# Minibinder design against a Megasphaera thioesterase family protein

Target, a thioesterase family protein from Megasphaera: MEGNDKHIKTAHMVLGRDLNHHDTLFAGQGASYLIECGFFAAQGFLDTTDIVFLGLDGFRFWRPVRKGETFALESTLVAAGRTSVAVHVLLTVHDEAAAEAFATFVRVDGGGNATAHGLSLPPLTGAAALLRQRYDRYQEAGR

Starting minibinder: DKPLLEELPLTPAQKAAFRAEFRKKGFSEEDQERFALRIANKLVGSGKSNDEVFRESLARLKSMPPR

In silico complex, binder last:
């Protein structure tokens, strides 16, 4: 996360345990990586591990990731509600979009109940505002 | 509903250059959305101007095989 408030990039390699019978990254494991990347962004923003995953919106998996390929995950915080934060996560292979989702997380107290985090995002501009608008469309559609 | 490329913070000329190349390469609407999403994410990252992201992304698109 350099120069932008909540943009994180990490690099990964496909491991044997992550592969399905066709030597490609299993879609469920792909979703797990997206959620994990989003979790780290939410954790960094809220400065706590007392958060729980709420759900994914707009999950797309466009191409397989094959054995031995390196992939990257990039996350951008797009929303901060009273108890929640939302993160856009993109998985890339060879600098091409392979998967994406919006992951929503909720701050919780010691009893596991949703609790206000007391934070807000700075105003989003440019492409980050565009990602926020896409997130908002999913929320308005009830998904 | 509107293609992601058209919403990006790029000039009309820059968008037209991508549209022309997509047409030349025979990119499907899905392939165009994937490419535009990658551009959007590069624009979100710090350290590169919109013009720099444009030049690098167009050069990369031109180097890709037709579909």
């Amino acid at each position: 996360m350099e120069g932008n408030d909540k943009h994180i990039k990490t690099a990964h390699m496909v491991l044997g345990r992550d592969l399905n019978h066709h030597d490609t990254l299993f879609a469920g494991q792909g979703a797990s990586y997206l959620i994990e990347c989003g979790f780290f962004a939410a954790q960094g923003f809220l400065d706590t591990t007392d958060i729980v995953f709420l759900g994914l919106d707009g999950f797309r998996f466009w191409r397989p990731v094959r054995k031995g390929e390196t992939f990257a995950l990039e996350s951008t915080l797009v929303a901060a509600g009273r108890t929640s934060v939302a993160v856009h996560v993109l998985l890339t292979v060879h600098d091409e979009a392979a998967a994406e989702a919006f992951a929503t997380f909720v701050r919780v107290d010691g009893g596991g109940n949703a609790t206000a985090h007391g934070l807000s995002l700075p105003p989003l501009t440019g492409a980050a505002a565009l990602l926020r608008q896409r997130y908002d469309r999913y929320q308005e559609a009830g998904r | 509903d509107k293609p992601l490329l058209e919403e990006l913070p790029l000039t009309p000329a820059q968008k037209a250059a991508f549209r022309a190349e997509f047409r030349k390469k025979g990119f499907s609407e899905e392939d165009q959305e994937r490419f535009a999403l990658r551009i959007a994410n590069k624009l979100v990252g710090s350290g590169k101007s919109n013009d720099e992201v444009f030049r690098e992304s167009l050069a990369r698109l031109k180097s890709m095989p037709p579909r």

All structures and binding outcomes here come from computation rather than measurement.

## Trial 1: N41A + S46K + R60E + R67Q

Binder N41 rests on target L90, while binder R60 forms salt bridges with target D95 and E96 and hydrogen-bonds to the H94 and D95 backbone. Binder S46 has no lasting contact, and R67 grazes target E96.

The variant greatly underperforms the starting design in silico, with no reliable binding pose. Placing glutamate beside two target acids is a plausible cause, though it is not tested alone.

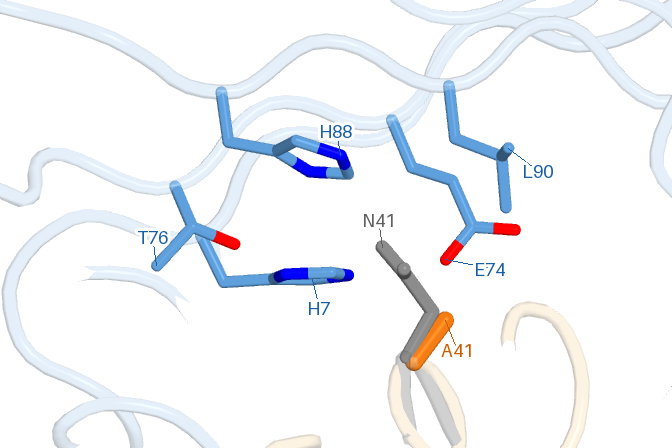
N41A laid onto the parent's pose near target E74, T76 and L90, with the old side chain gray, the new one orange and target residues blue. Each close-up shows one of several predicted models, with close polar atoms joined by dashes; some don't hold up in repeat predictions, and the text doesn't count them.

## Trial 2: E7V + R34D

Binder E7 lies against target L130 and pairs with R137. Binder R34 packs against target W62 and hydrogen-bonds to the A97 backbone.

This pair scores far below the parent sequence, and its placement is uncertain. Valine cannot form the salt bridge, and aspartate lacks arginine's reach and hydrogen-bond donors, so either loss could matter.

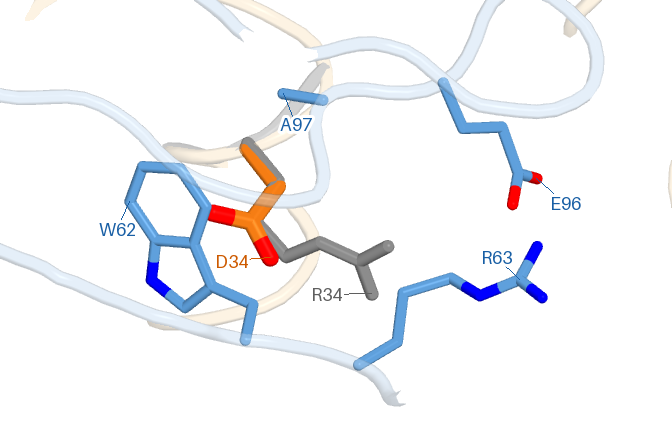
R34D laid onto the parent's pose beside target W62, R63, E96 and A97.

## Trial 3: K42Q + M64I

Binder K42 forms a salt bridge with target D95, and binder M64 only brushes target E96.

Predicted binding is much weaker, and no dependable pose emerges. Losing the positive charge next to D95 may be responsible, although M64I could contribute.

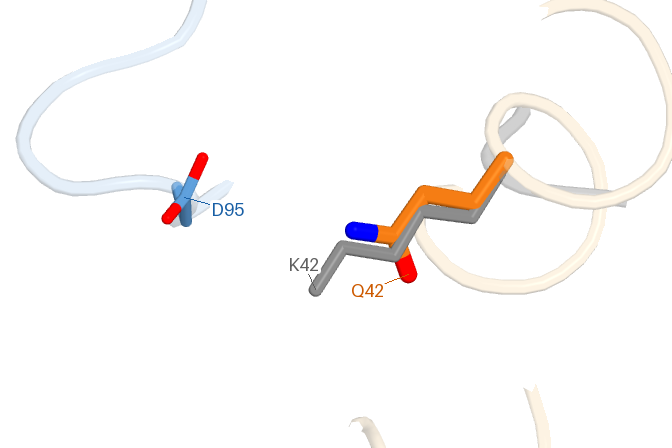
K42Q shown with target D95.

## Trial 4: L37Y + N41F

Binder L37 fits against target W62, L90 and E100. One helical turn along, binder N41 also meets target L90.

The result is a far poorer predicted binder with no settled position. Two aromatic rings may be too bulky for the space over the target's strands.

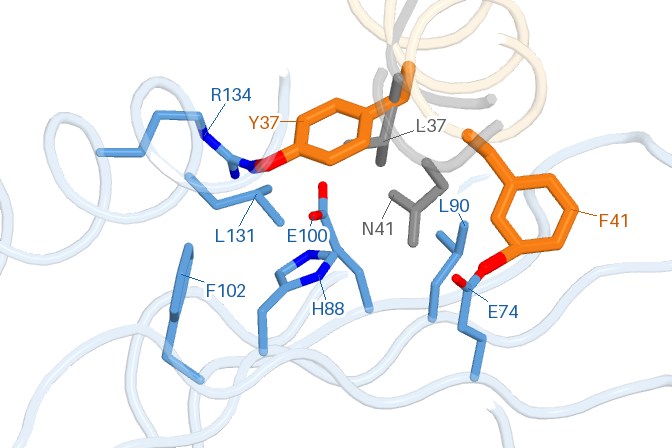
L37Y + N41F among target E74, H88, L90, E100 and F102.

## Trial 5: E7K + P9R + R34G + M64H

In the binder's opening loop, E7 contacts target L130 and R137, and P9 lies on target G126 and A127. Binder R34 engages target W62 and A97, while M64 is peripheral.

The variant scores far below the parent sequence and cannot be placed with confidence. Lysine may repel target R137, and glycine removes the side chain at 34 while probably weakening helix 2.

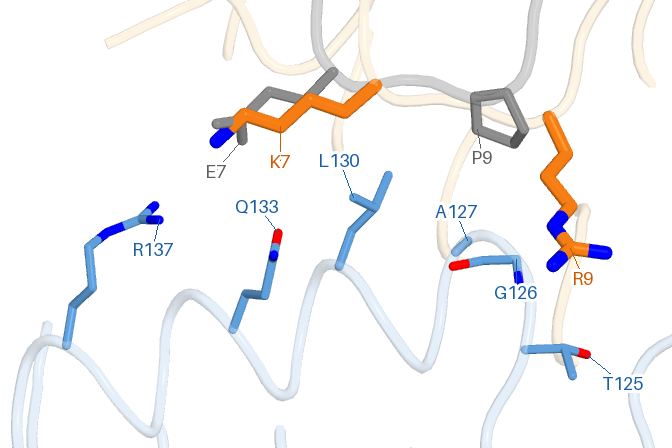
P9R + E7K near target G126, A127, L130 and R137.

## Trial 6: R38L + N41G

Binder R38 forms salt bridges with target E74 and D95 and packs against T92, despite the like charge of target K9 nearby. Binder N41 covers target L90.

These edits are predicted to bind much more weakly, without a trustworthy pose. Leucine cannot pair with the acids, and glycine leaves nothing to cover L90. Their effects cannot be separated.

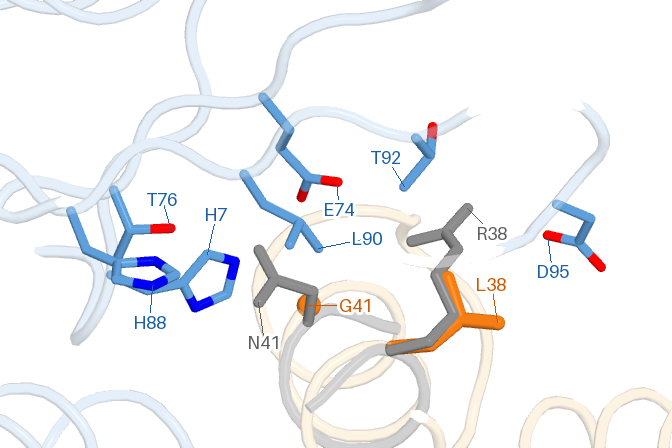
R38L + N41G facing target E74, L90, T92 and D95.

## Trial 7: L4A + E7P + E30D + R60K

Binder L4 and E7 both touch target L130, with E7 also pairing with R137. Binder E30 leans on target W62, and binder R60 holds the target's H94–E96 segment.

The combination underperforms heavily in silico and yields no clear pose. Lysine keeps the charge but offers fewer hydrogen bonds than arginine. Lost packing in the opening loop is an equally plausible cause.

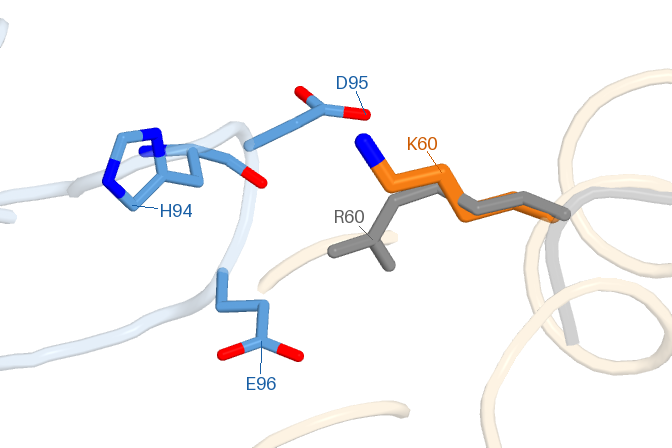
R60K laid onto the parent's pose next to target H94, D95 and E96.

## Trial 8: A40W

Binder A40, in helix 2, makes only glancing contact with target A127.

This single edit gives a far poorer predicted binder whose position is unresolved. The gap beside the target helix is probably too small for tryptophan.

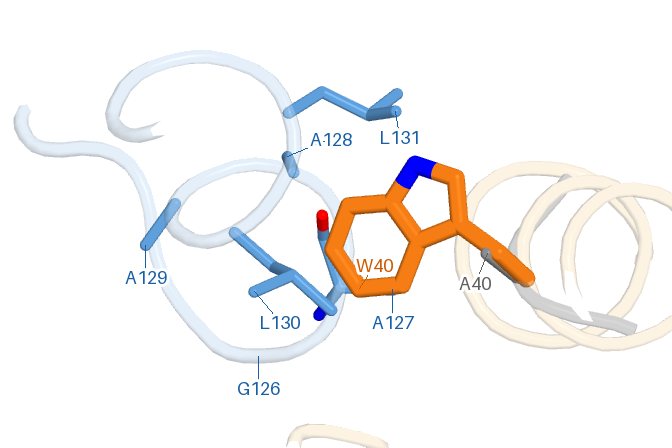
A40W laid onto the parent's pose against target A127, L130 and L131.

## Trial 9: E30R + A40V

Binder E30 rests on target W62, and binder A40 hardly reaches target A127.

The variant outperforms the parent sequence in silico, and both edits are carried forward. Binder V40 packs against target A127 and L131, apparently filling a gap that tryptophan would overfill. Binder R30 keeps the W62 contact and hydrogen-bonds to the backbone of target F61 and W62, despite sitting near the target's own R60. Binder E33 and R34 also gain contacts, with target W62 and R63 respectively. Either edit could account for the gain.

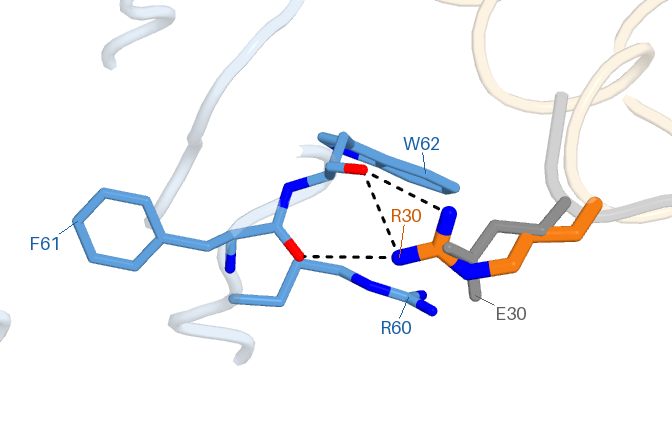
E30R beside target R60, F61 and W62.

## Trial 10: V44W + G45L

Binder V44 nestles among target T76, A127 and A128, while binder G45 skims target H7 and K9.

Predicted binding is far weaker, with no convincing pose. The helix approaches the target closely here, so larger side chains likely hold it away.

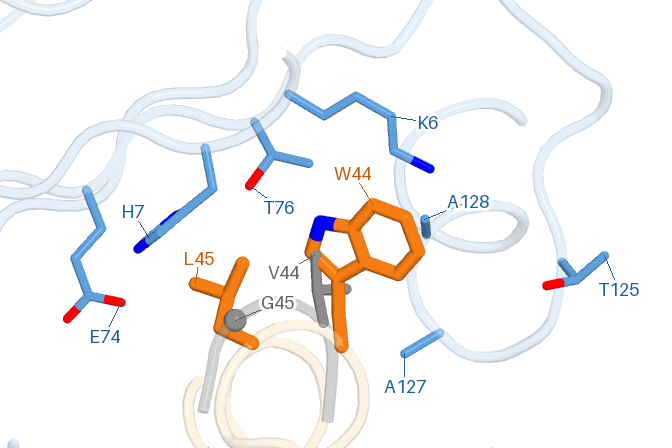
V44W + G45L near target H7, T76, A127 and A128.

## Trial 11: N41V

Binder N41 places a polar amide against hydrophobic target L90.

The edit scores above the parent sequence and is kept. Binder V41 packs against both L90 and target E74. A compact nonpolar side chain seems to suit this spot. Alanine and glycine may have been too small and phenylalanine too large, although each came with other edits.

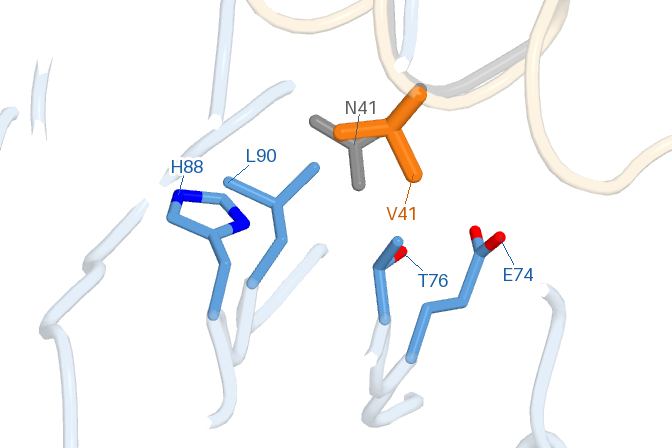
V41 replacing N41 near target E74, T76, H88 and L90.

## Trial 12: E7A + R30F + R34S + L37N

Binder R30, R34 and L37 all lie against target W62. Binder R34 also pairs with target E96 and bonds to the A97 backbone, L37 reaches target L90 and E100, and E7 touches target L130.

The variant falls far below the parent sequence in silico and lacks a credible pose. Short polar residues at 34 and 37 probably strip away much of the packing around W62.

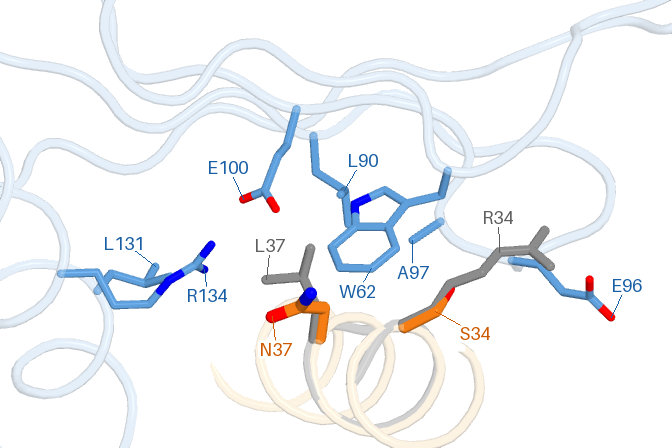
L37N + R34S laid onto the parent's pose near target W62, L90, E96 and E100.

## Trial 13: E7S + R60E

Binder E7 contacts target L130. Binder R60 hydrogen-bonds to the backbone of target H94 and forms a salt bridge with E96.

Together the edits make a much poorer predicted binder. Binder S7 still touches L130, but E60 loses both of arginine's interactions and sits near target D95. Charge repulsion is a likely contributor.

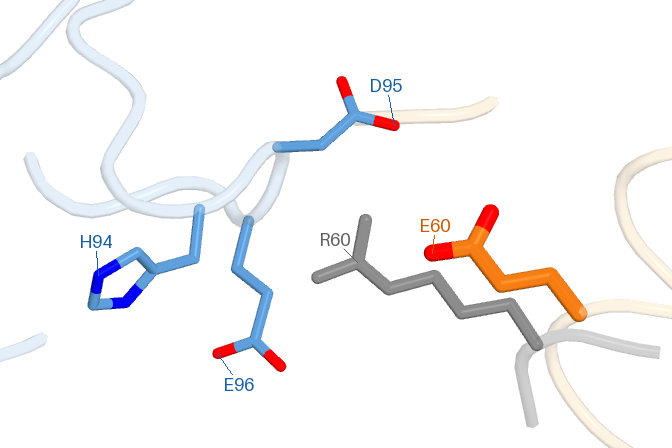
R60E beside target H94, D95 and E96.

## Trial 14: V40L + R60E

Binder V40 sits on target A127 and L131, and binder R60 engages target H94 and E96.

This variant is predicted to bind more weakly than the parent sequence. Binder L40 keeps valine's contacts and adds target L130, which binder L4 also touches. However, E60 lies near both target D95 and E96. Repulsion may outweigh the added packing, leaving the value of leucine itself unknown.

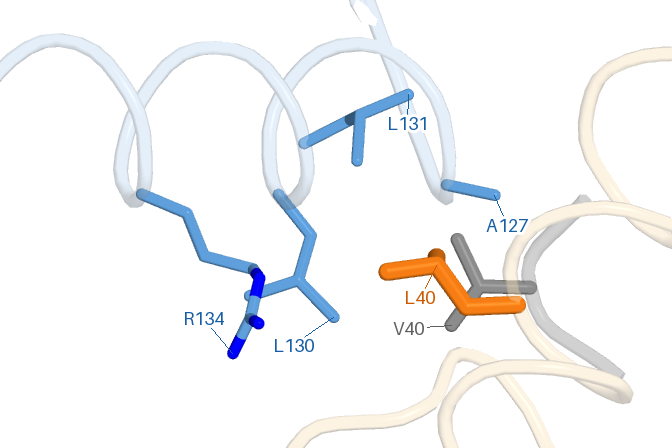
V40L against target A127, L130, L131 and R134.

## Trial 15: D1S + E33Y + S57A + P66K

Binder E33 touches target W62, and binder D1 grazes target R137. Binder S57 and P66 have no persistent contacts.

The result is a better predicted binder, and all four edits join the parent sequence. Binder Y33 packs against target W62 and E100 and hydrogen-bonds to E100, while S1, A57 and K66 make no steady contact. Elsewhere, binder R67 gains a salt bridge with target E96, R30 loses its bond to the W62 backbone, and R34 leaves target R63. Tyrosine's ring and hydroxyl offer the most direct explanation, but E33Y is not isolated.

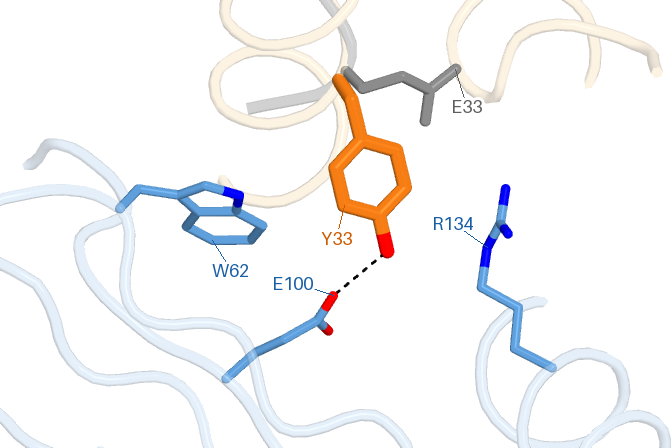
E33Y with target W62, E100 and R134.

## Trial 16: L4F + R34K + K42E + L43V

Binder L4 touches target R134, R34 engages target W62, E96 and A97, K42 pairs with target D95, and L43 covers target A127.

The variant scores far below the parent sequence. Binder K34 and V43 preserve the old contacts, and F4 adds target L130. Binder E42 loses the D95 salt bridge, and binder R60 loses its bond to target H94. The charge reversal at 42 is the likeliest cause.

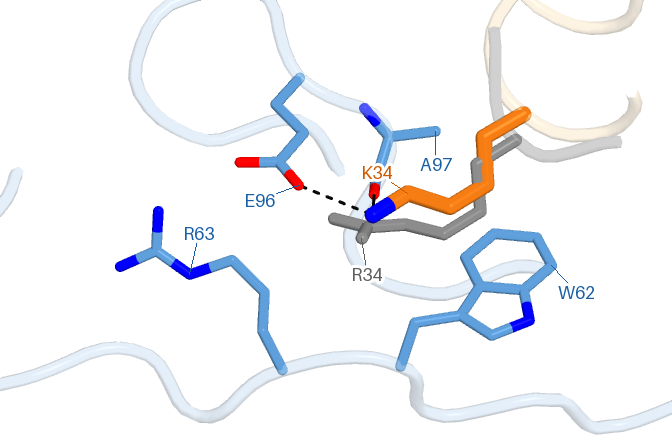
R34K near target W62, R63, E96 and A97.

## Trial 17: E7K + R30E + Y33D + K42R

Binder E7 touches target L130 and pairs with R134. Binder R30 and Y33 lie on target W62, with Y33 also bonding to E100. Binder K42 pairs with target D95.

Predicted binding is much weaker. Binder E30 gains a salt bridge with target R60 and a hydrogen bond to W62, and some packing appears along the target helix. However, binder D33 and R42 make no lasting contacts, and K7 sits near positively charged target R137. These costs appear to dominate, and positive charge alone may not suffice at 42.

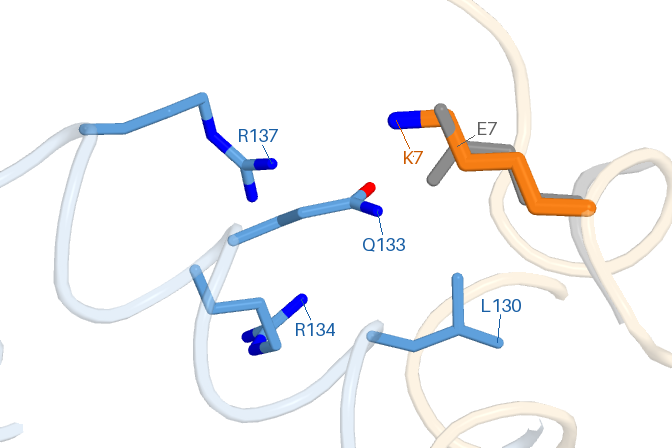
E7K beside target L130, Q133, R134 and R137.

## Trial 18: L43S

Binder L43, in helix 2, packs against target A127.

The edit underperforms the parent sequence in silico. Binder S43 only grazes target A127 and A128, and binder V44 also loses A127. Further away, binder Y33 trades packing on target E100 for contact with target R60, and binder R60 loses its H94 bond. Leucine's nonpolar bulk probably helps seat the whole helix.

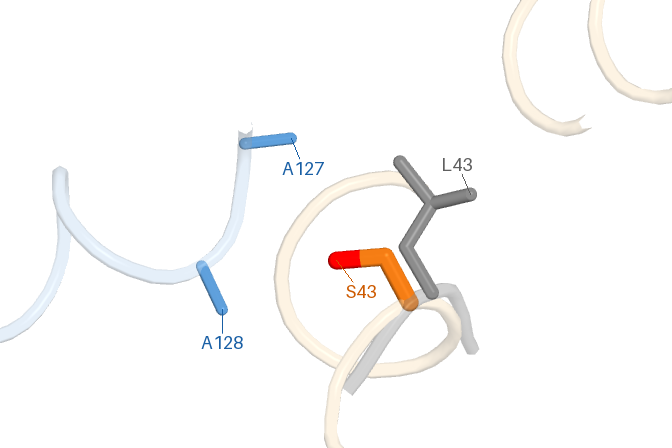
L43S next to target A127 and A128.

## Final design

The best design comes from trial 15 and carries D1S + E30R + E33Y + A40V + N41V + S57A + P66K. It far outperforms the starting design in silico and has a confidently modelled interface.

Final sequence: SKPLLEELPLTPAQKAAFRAEFRKKGFSERDQYRFALRIVVKLVGSGKSNDEVFREALARLKSMPKR

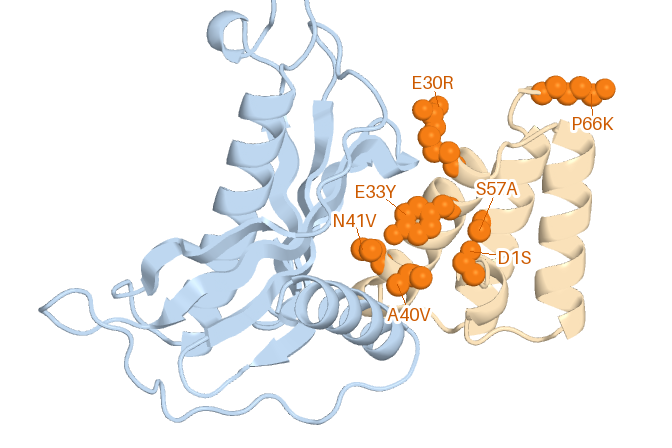
The final complex, with the target pale blue, the binder pale orange and side chains that differ from the start as orange spheres.

## What this target wants from a binder

The predictions favor a binder whose helix 2 carries most of the interface with closely fitting nonpolar side chains. Binder L37 and V41 cover target L90, while V40, L43 and V44 surround target A127. Single edits support valine over asparagine at 41, leucine over serine at 43, and avoiding tryptophan at 40.

The remaining preferences rest on combined edits and are less certain. Target W62 appears to suit long or aromatic neighbors, supplied by binder R30, Y33 and R34, with the tyrosine also bonding to target E100. Target acids E74, D95 and E96 favor positive partners, here binder R34, R38, K42, R60 and R67. In the opening loop, binder E7 complements the arginines of the target helix.

The predictions disfavor acids at binder positions 34, 42 and 60, lysine at 7, large rings at 40, 41 and 44, and short polar replacements at 33, 34, 37 and 43.